User: Which surface of the phosphocarrier protein HPr does this nanobody cover?

Target: MITEHIKVKNEEGLHARPASKFVKKANSYRSNIEIIFKDLRADGKSIMGVMSLGIRRGDKITLKIDGPDEEKARQELIDFFQAGLVKS

Starting binder: EVQLVESGGGVVQPGGSLRLSCAASGSNSGFYWAYWYRQAAGIERELIATILDNGITGYVDSVKGRFTISRDNSENTMYLQMNSLRAEDTGLYYCAAVLGDDEDGPLYWGQGTLVTVSS

Structure prediction before any mutation:
């Protein structure tokens, strides 16, 4: 299991389209992905779950990644959030 | 040239039903990621339903159990079936989509179709 703490810096936050990109990427892994924001938890493979968190620019989230490909998932999901910082 | 064209909006009484359609013209690639948004007066546009490339759907709580998103790629069209409509469902409904299998490709938007729920 891997735990990552991420500050969301892209202007769109985790809106519908970025949320769909995230969910699609999360569904490509065998690992379970959980997003934690404040006291809320969501399945990172669920578009409904991710959207219900209401994550905006500047929010801090925690990713919990657990599974056979967790190291690849960690790396690619960190890149997802970092790509929203300056370059698109 | 690729365009999304919504249809099916109109005036309906509370408790009624409407089926919105979103047709993609200029592409045969099908709907990869598809979304329905709505915008009520004075409110930011919100995502209300989505269908992903693997067929997984999602809905916001306010429409869950009443609205169903679907797609028919043989007709290059996606749909929003809206049942048990309420006054708060009134708004401009937009479809949006990523077509084909290019998740880094453009997000296309429709023009919107107006849904009014009133007695």
């Amino acid at each position: 299991m891997i735990t990552e703490h991420i500050k969301v810096k892209n202007e769109e936050g985790l809106h519908a389209r970025p949320a769909s990109k995230f969910v699609k990427k999360a569904n490509s892994y065998r690992s379970n992905i959980e997003i934690i924001f404040k006291d809320l938890r969501a399945d990172g493979k669920s578009i409904m779950g991710v959207m219900s968190l209401g994550i905006r620019r500047g929010d801090k989230i925690t990713l919990k990644i657990d599974g056979p490909d967790e190291e690849k998932a960690r790396q690619e999901l960190i890149d997802f959030f970092q790509a929203g910082l300056v370059k698109s | 040239e690729v365009q999304l064209v919504e249809s099916g909006g109109g005036v309906v009484q509370p408790g009624g039903s409407l089926r919105l359609s979103c047709a993609a013209s200029g592409s045969n690639s099908g709907f990869y990621w598809a979304y329905w948004y709505r915008q009520a007066a004075g409110i930011e546009r919100e995502l209300i339903a989505t269908i992903l490339d693997n067929g997984i759907t999602g809905y916001v709580d306010s429409v869950k159990g009443r609205f169903t998103i679907s797609r028919d790629n043989s007709e290059n069209t996606m749909y929003l079936q809206m049942n048990s409509l309420r006054a708060e469902d009134t708004g401009l409904y937009y479809c949006a989509a990523v077509l084909g299998d290019d998740e880094d490709g453009p997000l296309y938007w429709g023009q919107g179709t107006l849904v009014t729920v009133s007695s």

Advisor: It covers a largely helical face, with a basic stretch around the target's Arg17, Lys21 and Lys24 and a hydrophobic patch formed by Ile47, Met48 and Met51. Numbering runs sequentially along each chain, not by an antibody scheme. Every structure and outcome here is computed, not measured.

In the binder's CDR1, Tyr32 hydrogen-bonds to target Lys24, Trp33 rests on Ser20 and Lys21, and Tyr35 hydrogen-bonds to Ser20. Binder Leu47, Thr50 and Leu52 meet target Met51, Ile47 and Val23, respectively, while binder Asp53 and Asp104 form salt bridges with target Lys24 and Lys21. This design is the reference until a variant outranks it.

User: After Y32D/Y35H/E103I, does the binder bind more or less avidly?

Advisor: Less avidly, by prediction, so the reference stays. The swaps replace the tyrosines that hydrogen-bond to target Lys24 and Ser20, and a glutamate grazing Lys21 and Lys24. Losing those bonds may hurt, but the variant has no reliable pose and no swap can be singled out.

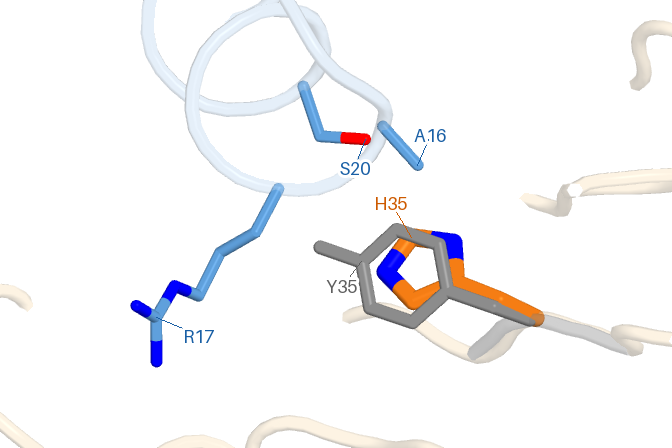
Y35H overlaid on the reference pose near target Ala16, Arg17 and Ser20, with the old side chain gray, the new one orange and target residues blue. Only one of the repeated predictions is pictured each time, with dashes for its possible hydrogen bonds; some don't hold up in repeat predictions, and the text doesn't count them.

User: Tell me what Y32W/G58W/L107F does to affinity.

Advisor: It raises predicted affinity, and this variant becomes the reference. In CDR2, Trp58 lies against target Met48 and Met51, where glycine offered almost nothing. In CDR3, Phe107 presses on target Arg17, which leucine only brushed. Position 32 loses its hydrogen bond to target Lys24.

Elsewhere, binder Leu52 and Glu103 gain packing on target Ser20 and Lys24, while binder Thr50 loses its packing on Ile47. The added aromatic surface plausibly outweighs the losses, though the swaps share the credit.

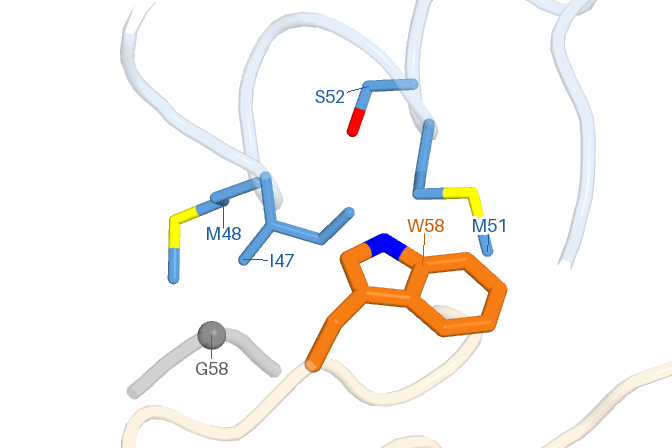
G58W beside target Ile47, Met48, Met51 and Ser52.

User: Sort E103Q into one of three bins: stronger binder, weaker binder, or no change.

Advisor: Weaker binder, as modelled. Binder Glu103 packs and forms a salt bridge with target Lys24, and makes a backbone hydrogen bond to Arg17. Glutamine is similar in size but neutral, so charge probably matters here, although the new contacts are uncertain.

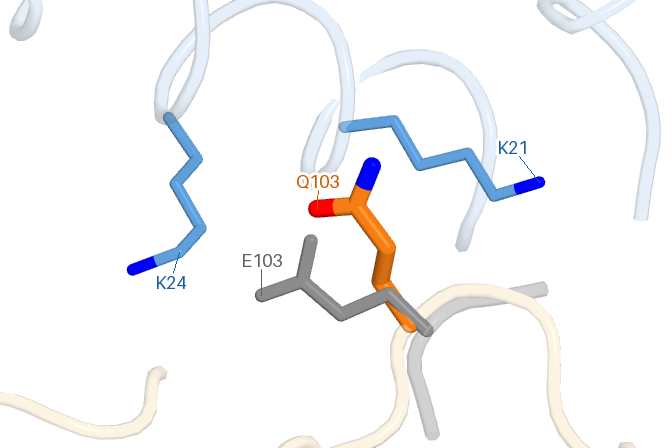
E103Q beside target Lys21 and Lys24.

User: Verdict on W33F/T57I?

Advisor: Strongly detrimental in the prediction. Binder Trp33 spans target Arg17, Ser20, Lys21 and Lys24, whereas Thr57 scarcely reaches target Ile47. The variant cannot be placed with confidence, and this pair alone cannot show which swap is responsible.

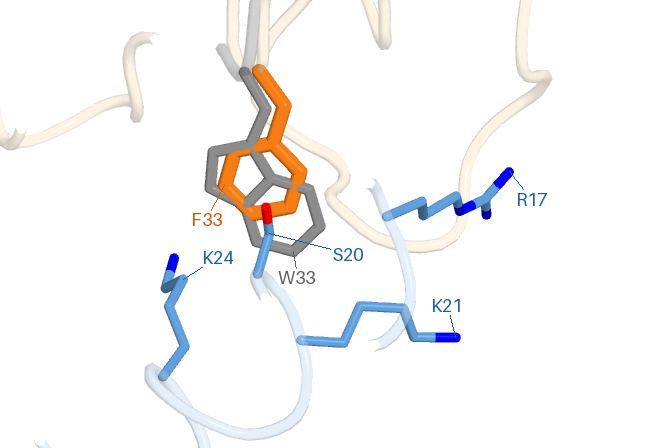
W33F among target Arg17, Ser20, Lys21 and Lys24.

User: Would the binder bind better or worse after W58K/V98D?

Advisor: Much worse, the prediction suggests. Binder Trp58 covers target Met48 and Met51, and binder Val98 sits against target Arg17. Both become charged, and no dependable pose emerges. Lysine seems a poor partner for methionines, but its effect is not isolated.

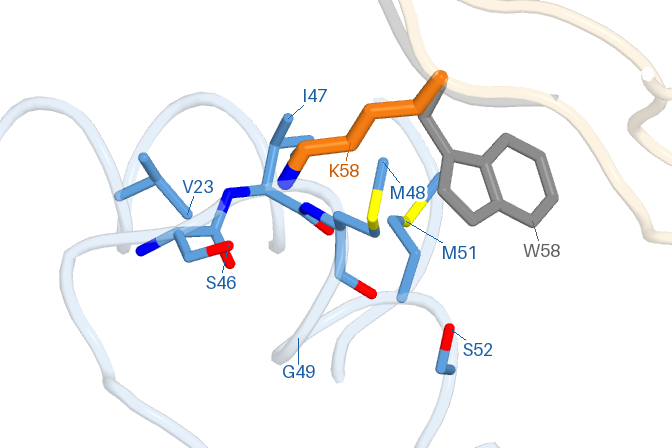
W58K overlaid on the reference pose, near target Ile47, Met48 and Met51.

User: With T57I alone, is binding more or less avid?

Advisor: Far less avid, as computed, so this swap could account for the W33F/T57I result. Binder Thr57 hardly touches target Ile47, and the variant's pose is unresolved. The contacts do not explain so large a loss.

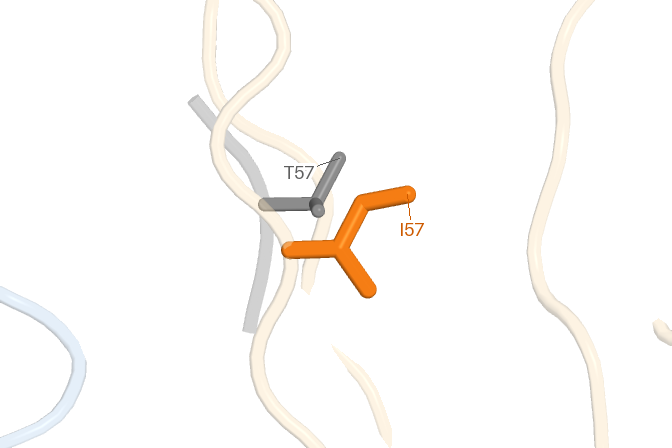
T57I, with no target residue close enough to be drawn.

User: What does L52Y/T57N do to affinity?

Advisor: It sharply lowers expected affinity. Binder Leu52 fits against target Ser20 and Ile47, where a bulkier tyrosine might crowd the interface. However, there is no trustworthy pose to check, and the sensitive binder Thr57 changes too.

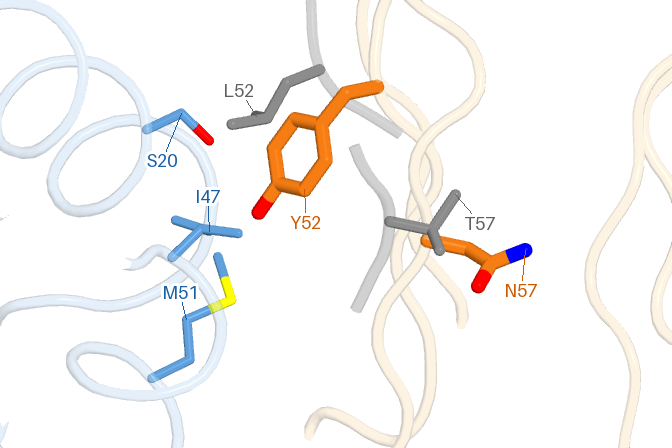
L52Y/T57N near target Ser20, Ile47 and Met51.

User: Which bin for W32Q/T57E/V98E: stronger, weaker or unchanged?

Advisor: Much weaker, by prediction, with no settled placement. Binder Trp32 and Thr57 only skim target Lys24 and Ile47, while binder Val98 packs against target Arg17. Replacing Thr57 again accompanies a large loss, though either other swap could contribute.

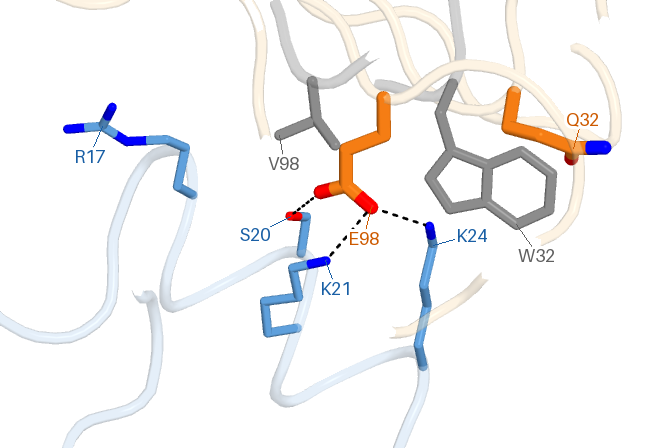
V98E and W32Q near target Arg17, Ser20, Lys21 and Lys24.

User: Your verdict on G105R/F107M?

Advisor: Detrimental, as modelled. Binder Arg105 keeps the backbone hydrogen bond to target Arg17, and Met107 still packs against that residue. The losses appear elsewhere: binder Leu52 leaves target Ser20, and binder Glu103 loses its salt bridge to Lys24. Adding positive charge near a basic surface, or removing a flat ring, may shift the fit.

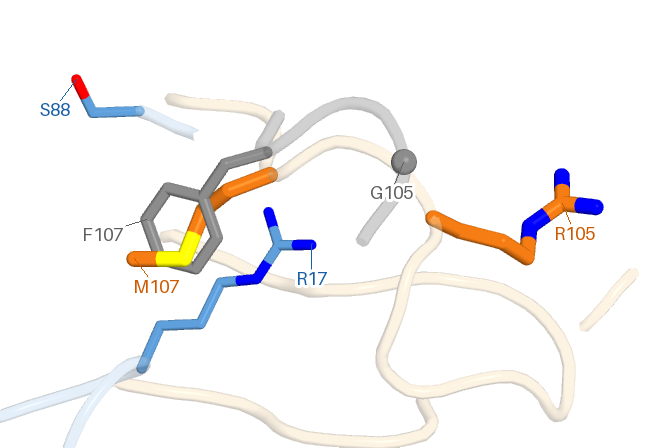
G105R/F107M near target Arg17 and Ser88.

User: Better or worse after Y35A/L52F/V98A?

Advisor: Far worse predicted binding. The alanines remove binder Tyr35, which touches target Ala16 and hydrogen-bonds to Ser20, and trim binder Val98 beside target Arg17. Phenylalanine enlarges the side chain facing target Ser20 and Ile47. Gaps and crowding are both possible, but no credible pose distinguishes them.

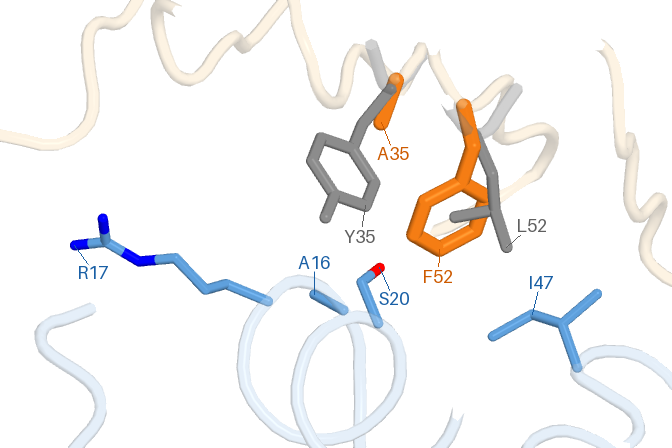
L52F and Y35A overlaid on the reference pose, near target Ala16, Arg17, Ser20 and Ile47.

User: Does W58Y make the binder hold on more or less avidly?

Advisor: Less avidly, the modelling indicates. Tyrosine is still aromatic, but may be too small or polar to cover target Met48 and Met51 as tryptophan does. Its own contacts cannot be assigned reliably.

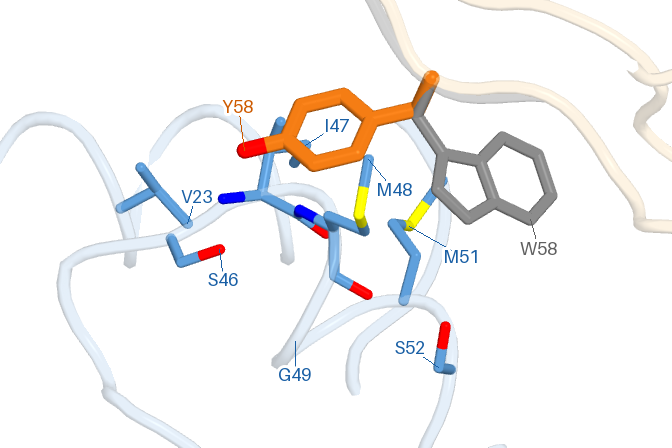
W58Y overlaid on the reference pose, near target Ile47, Met48 and Met51.

User: Tell me how W33L affects affinity.

Advisor: It lowers computed affinity greatly and leaves the docking uncertain. Binder Trp33 lays a broad ring against target Arg17, Ser20, Lys21 and Lys24. Lysine and arginine have long carbon stems that pack well on aromatic faces, which branched leucine probably cannot imitate.

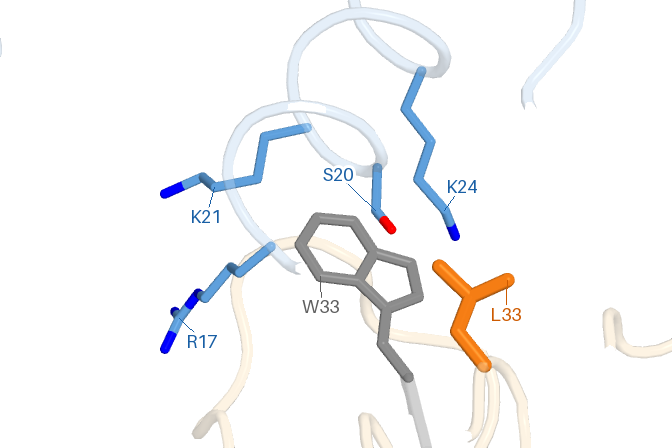
W33L among target Arg17, Ser20, Lys21 and Lys24.

User: Is T50M/E103D a stronger binder, a weaker one, or no different?

Advisor: Stronger, by prediction, and it becomes the reference. Binder Thr50 only grazed target Ser20 and Met51, whereas Met50 packs against Ile47 and Met51. Binder Asp103 still touches target Lys24, but lacks glutamate's salt bridge and the backbone bond to Arg17. Binder Leu47 also loses its packing on target Met51. A longer, flexible side chain filling the hydrophobic patch may explain the gain, though neither swap is tested alone.

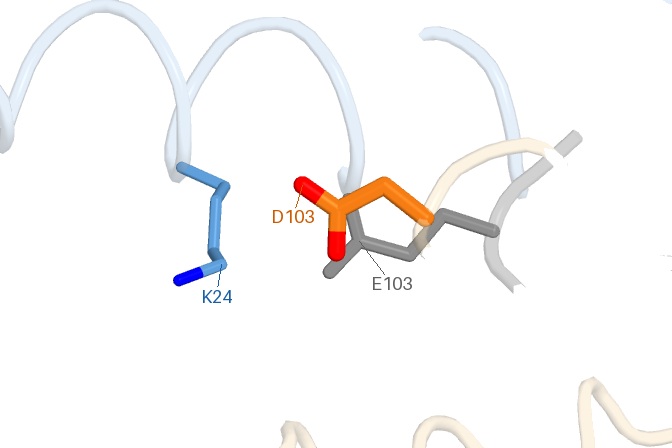
E103D beside target Lys24.

User: Verdict on M50T/V98I/F107L?

Advisor: Heavily detrimental, as computed, with no convincing pose. Two swaps restore starting residues, removing methionine from target Ile47 and Met51 and phenylalanine from target Arg17. The other enlarges binder Val98, also beside Arg17. Poorer packing on both parts of the site is a reasonable guess.

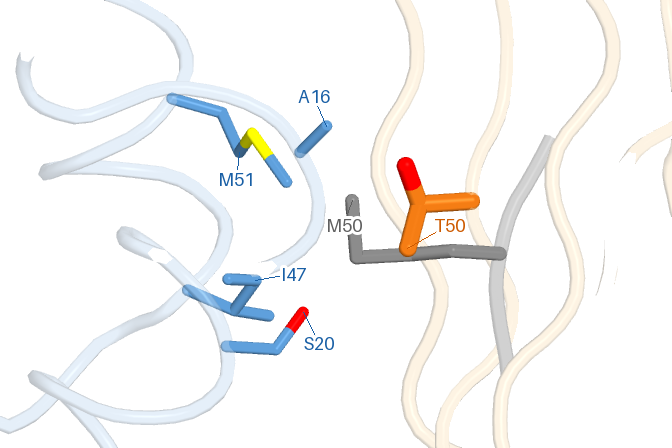
M50T near target Ala16, Ser20, Ile47 and Met51.

User: Would binding be better or worse after W33F alone?

Advisor: Worse, according to the prediction. Binder Phe33 retains the packing on target Ser20 and Lys24 but loses tryptophan's contact with Lys21. The smaller ring seems to cover too little in this setting.

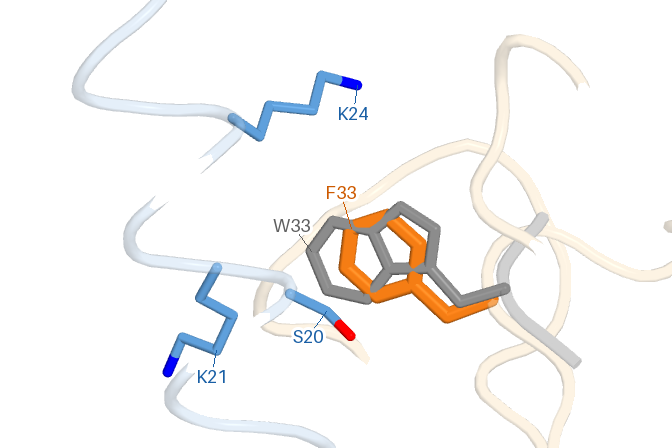
W33F beside target Ser20, Lys21 and Lys24.

User: And after W33N, more or less avid?

Advisor: Far less avid in the model, so the reference holds. Small, polar asparagine replaces the ring lying on target Ser20, Lys21 and Lys24, and the pose becomes doubtful. Together with leucine's large loss and phenylalanine's milder one, this suggests the position needs an aromatic face.

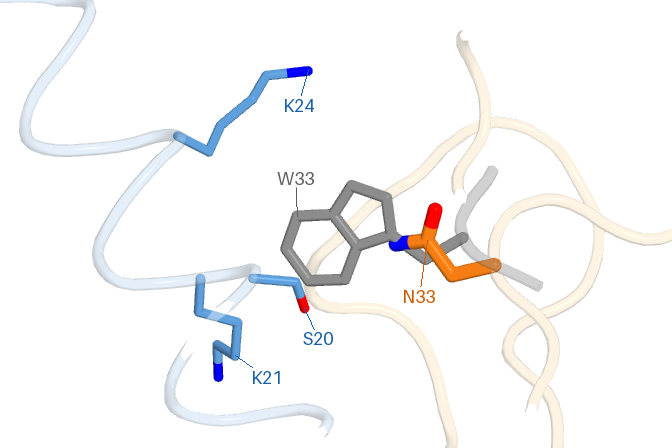
W33N beside target Ser20, Lys21 and Lys24.

User: What does V98D alone do to affinity?

Advisor: It raises predicted affinity and is carried forward. Where valine simply packed against target Arg17, binder Asp98 forms a salt bridge, a likely source of the gain. Binder Tyr35 also gains packing on Arg17, binder Tyr37 a hydrogen bond to target Glu12, and binder Ile56 contact with target Met48. Binder Leu52 loses its packing on target Ser20, and Asp104 its bridge to target Lys21.

This casts suspicion on the lysine in W58K/V98D, although that variant came from a different reference.

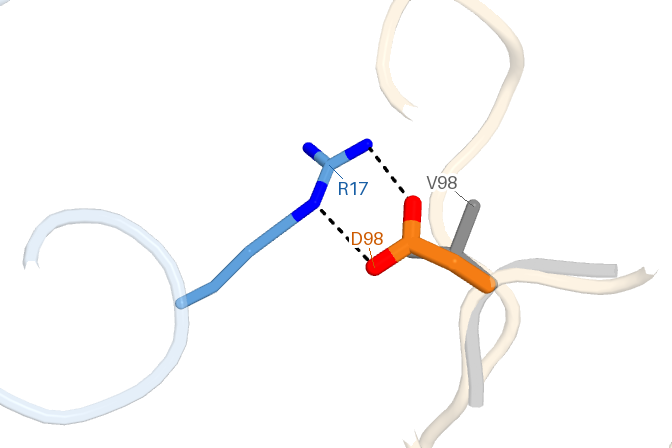
V98D beside target Arg17.

User: Sort I56Q: stronger, weaker or no change?

Advisor: Stronger, as modelled, making it the new reference. Binder Ile56 leaned on target Met48, whereas Gln56 packs against Ile47 and hydrogen-bonds to the backbone of target Lys45 and Ile47. Its amide probably anchors CDR2 at the edge of the hydrophobic patch in a way isoleucine cannot.

Binder Trp32, Met50 and Leu52 gain packing on target Lys24, Ala16 and Ser20, respectively. Binder Tyr37 gives up its bond to target Glu12, and Trp58 a contact with target His15.

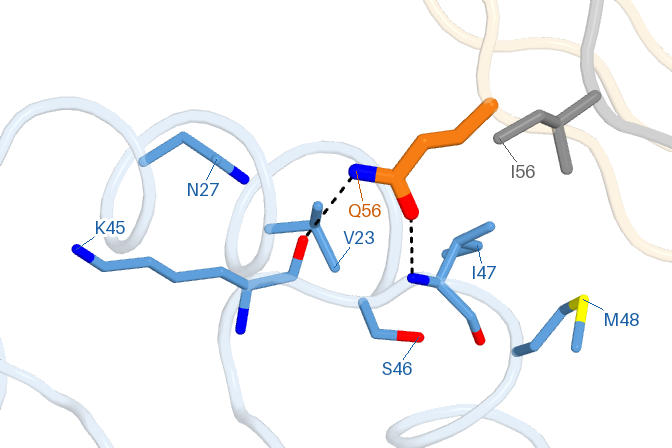
I56Q near target Lys45, Ser46, Ile47 and Met48.

User: Verdict on W33F in this reference?

Advisor: Beneficial, by prediction, and the swap is kept. Phenylalanine now packs against target Ser20, Lys21 and Lys24, just as tryptophan does, so the contacts do not explain the gain. Earlier, the same swap lost Lys21. V98D and I56Q may have adjusted the fit to suit a smaller ring.

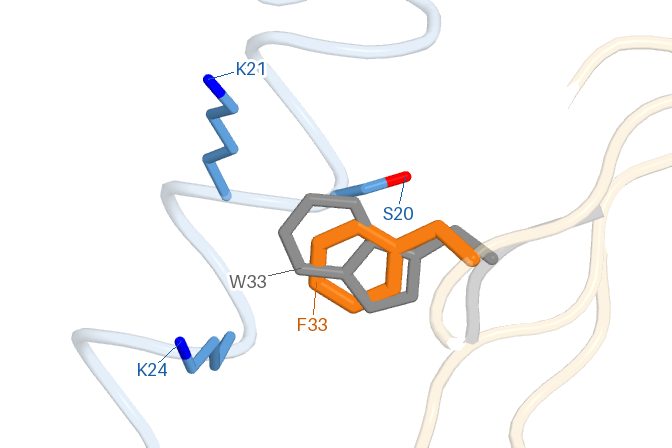
W33F beside target Ser20, Lys21 and Lys24.

User: Which design comes out best overall?

Advisor: The one just reached, carrying Y32W/W33F/T50M/I56Q/G58W/V98D/E103D/L107F. It is predicted to bind far better than the start, with a confidently modelled interface.

Final binder: EVQLVESGGGVVQPGGSLRLSCAASGSNSGFWFAYWYRQAAGIERELIAMILDNGQTWYVDSVKGRFTISRDNSENTMYLQMNSLRAEDTGLYYCAADLGDDDDGPFYWGQGTLVTVSS

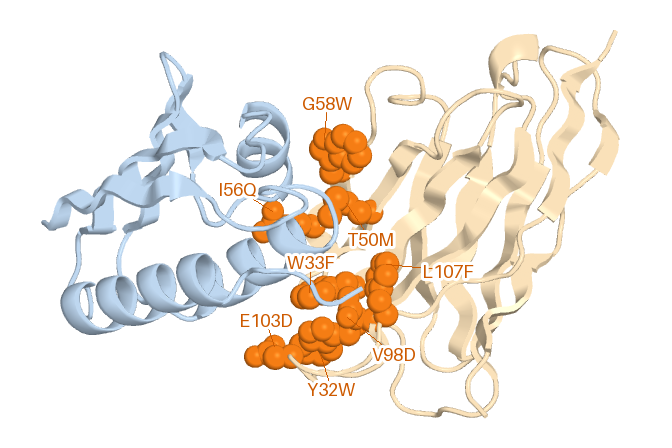
The whole final complex, with the target pale blue, the binder pale orange and side chains that differ from the start as orange spheres.

User: What does this target want from a binder?

Advisor: Along the basic stretch, the predictions favor acidic side chains alongside aromatic rings. Binder Asp98 pairs with target Arg17, supported by binder Phe107 and a backbone hydrogen bond from Gly105. Binder Asp101 and Asp103 both bridge to target Lys24 in the final model. The binder's Trp32 and Phe33 supply packing against the lysines, while its Tyr35 hydrogen-bonds to target Ser20.

Around target Ile47 and Met51, they favor substantial hydrophobic side chains, namely binder Met50, Leu52 and Trp58, with polar Gln56 reaching the neighboring target backbone.

They argue against a nonaromatic residue at binder position 33, a smaller or charged one at 58, neutralizing 103, and replacing Thr57, despite its minimal contact. Larger rings at 52 and replacements for Tyr35 or Phe107 also look unfavorable, but only on evidence from combined swaps. Such preferences can depend on the surrounding residues: both V98D and W33F appear in losing variants before improving predicted binding in a later reference.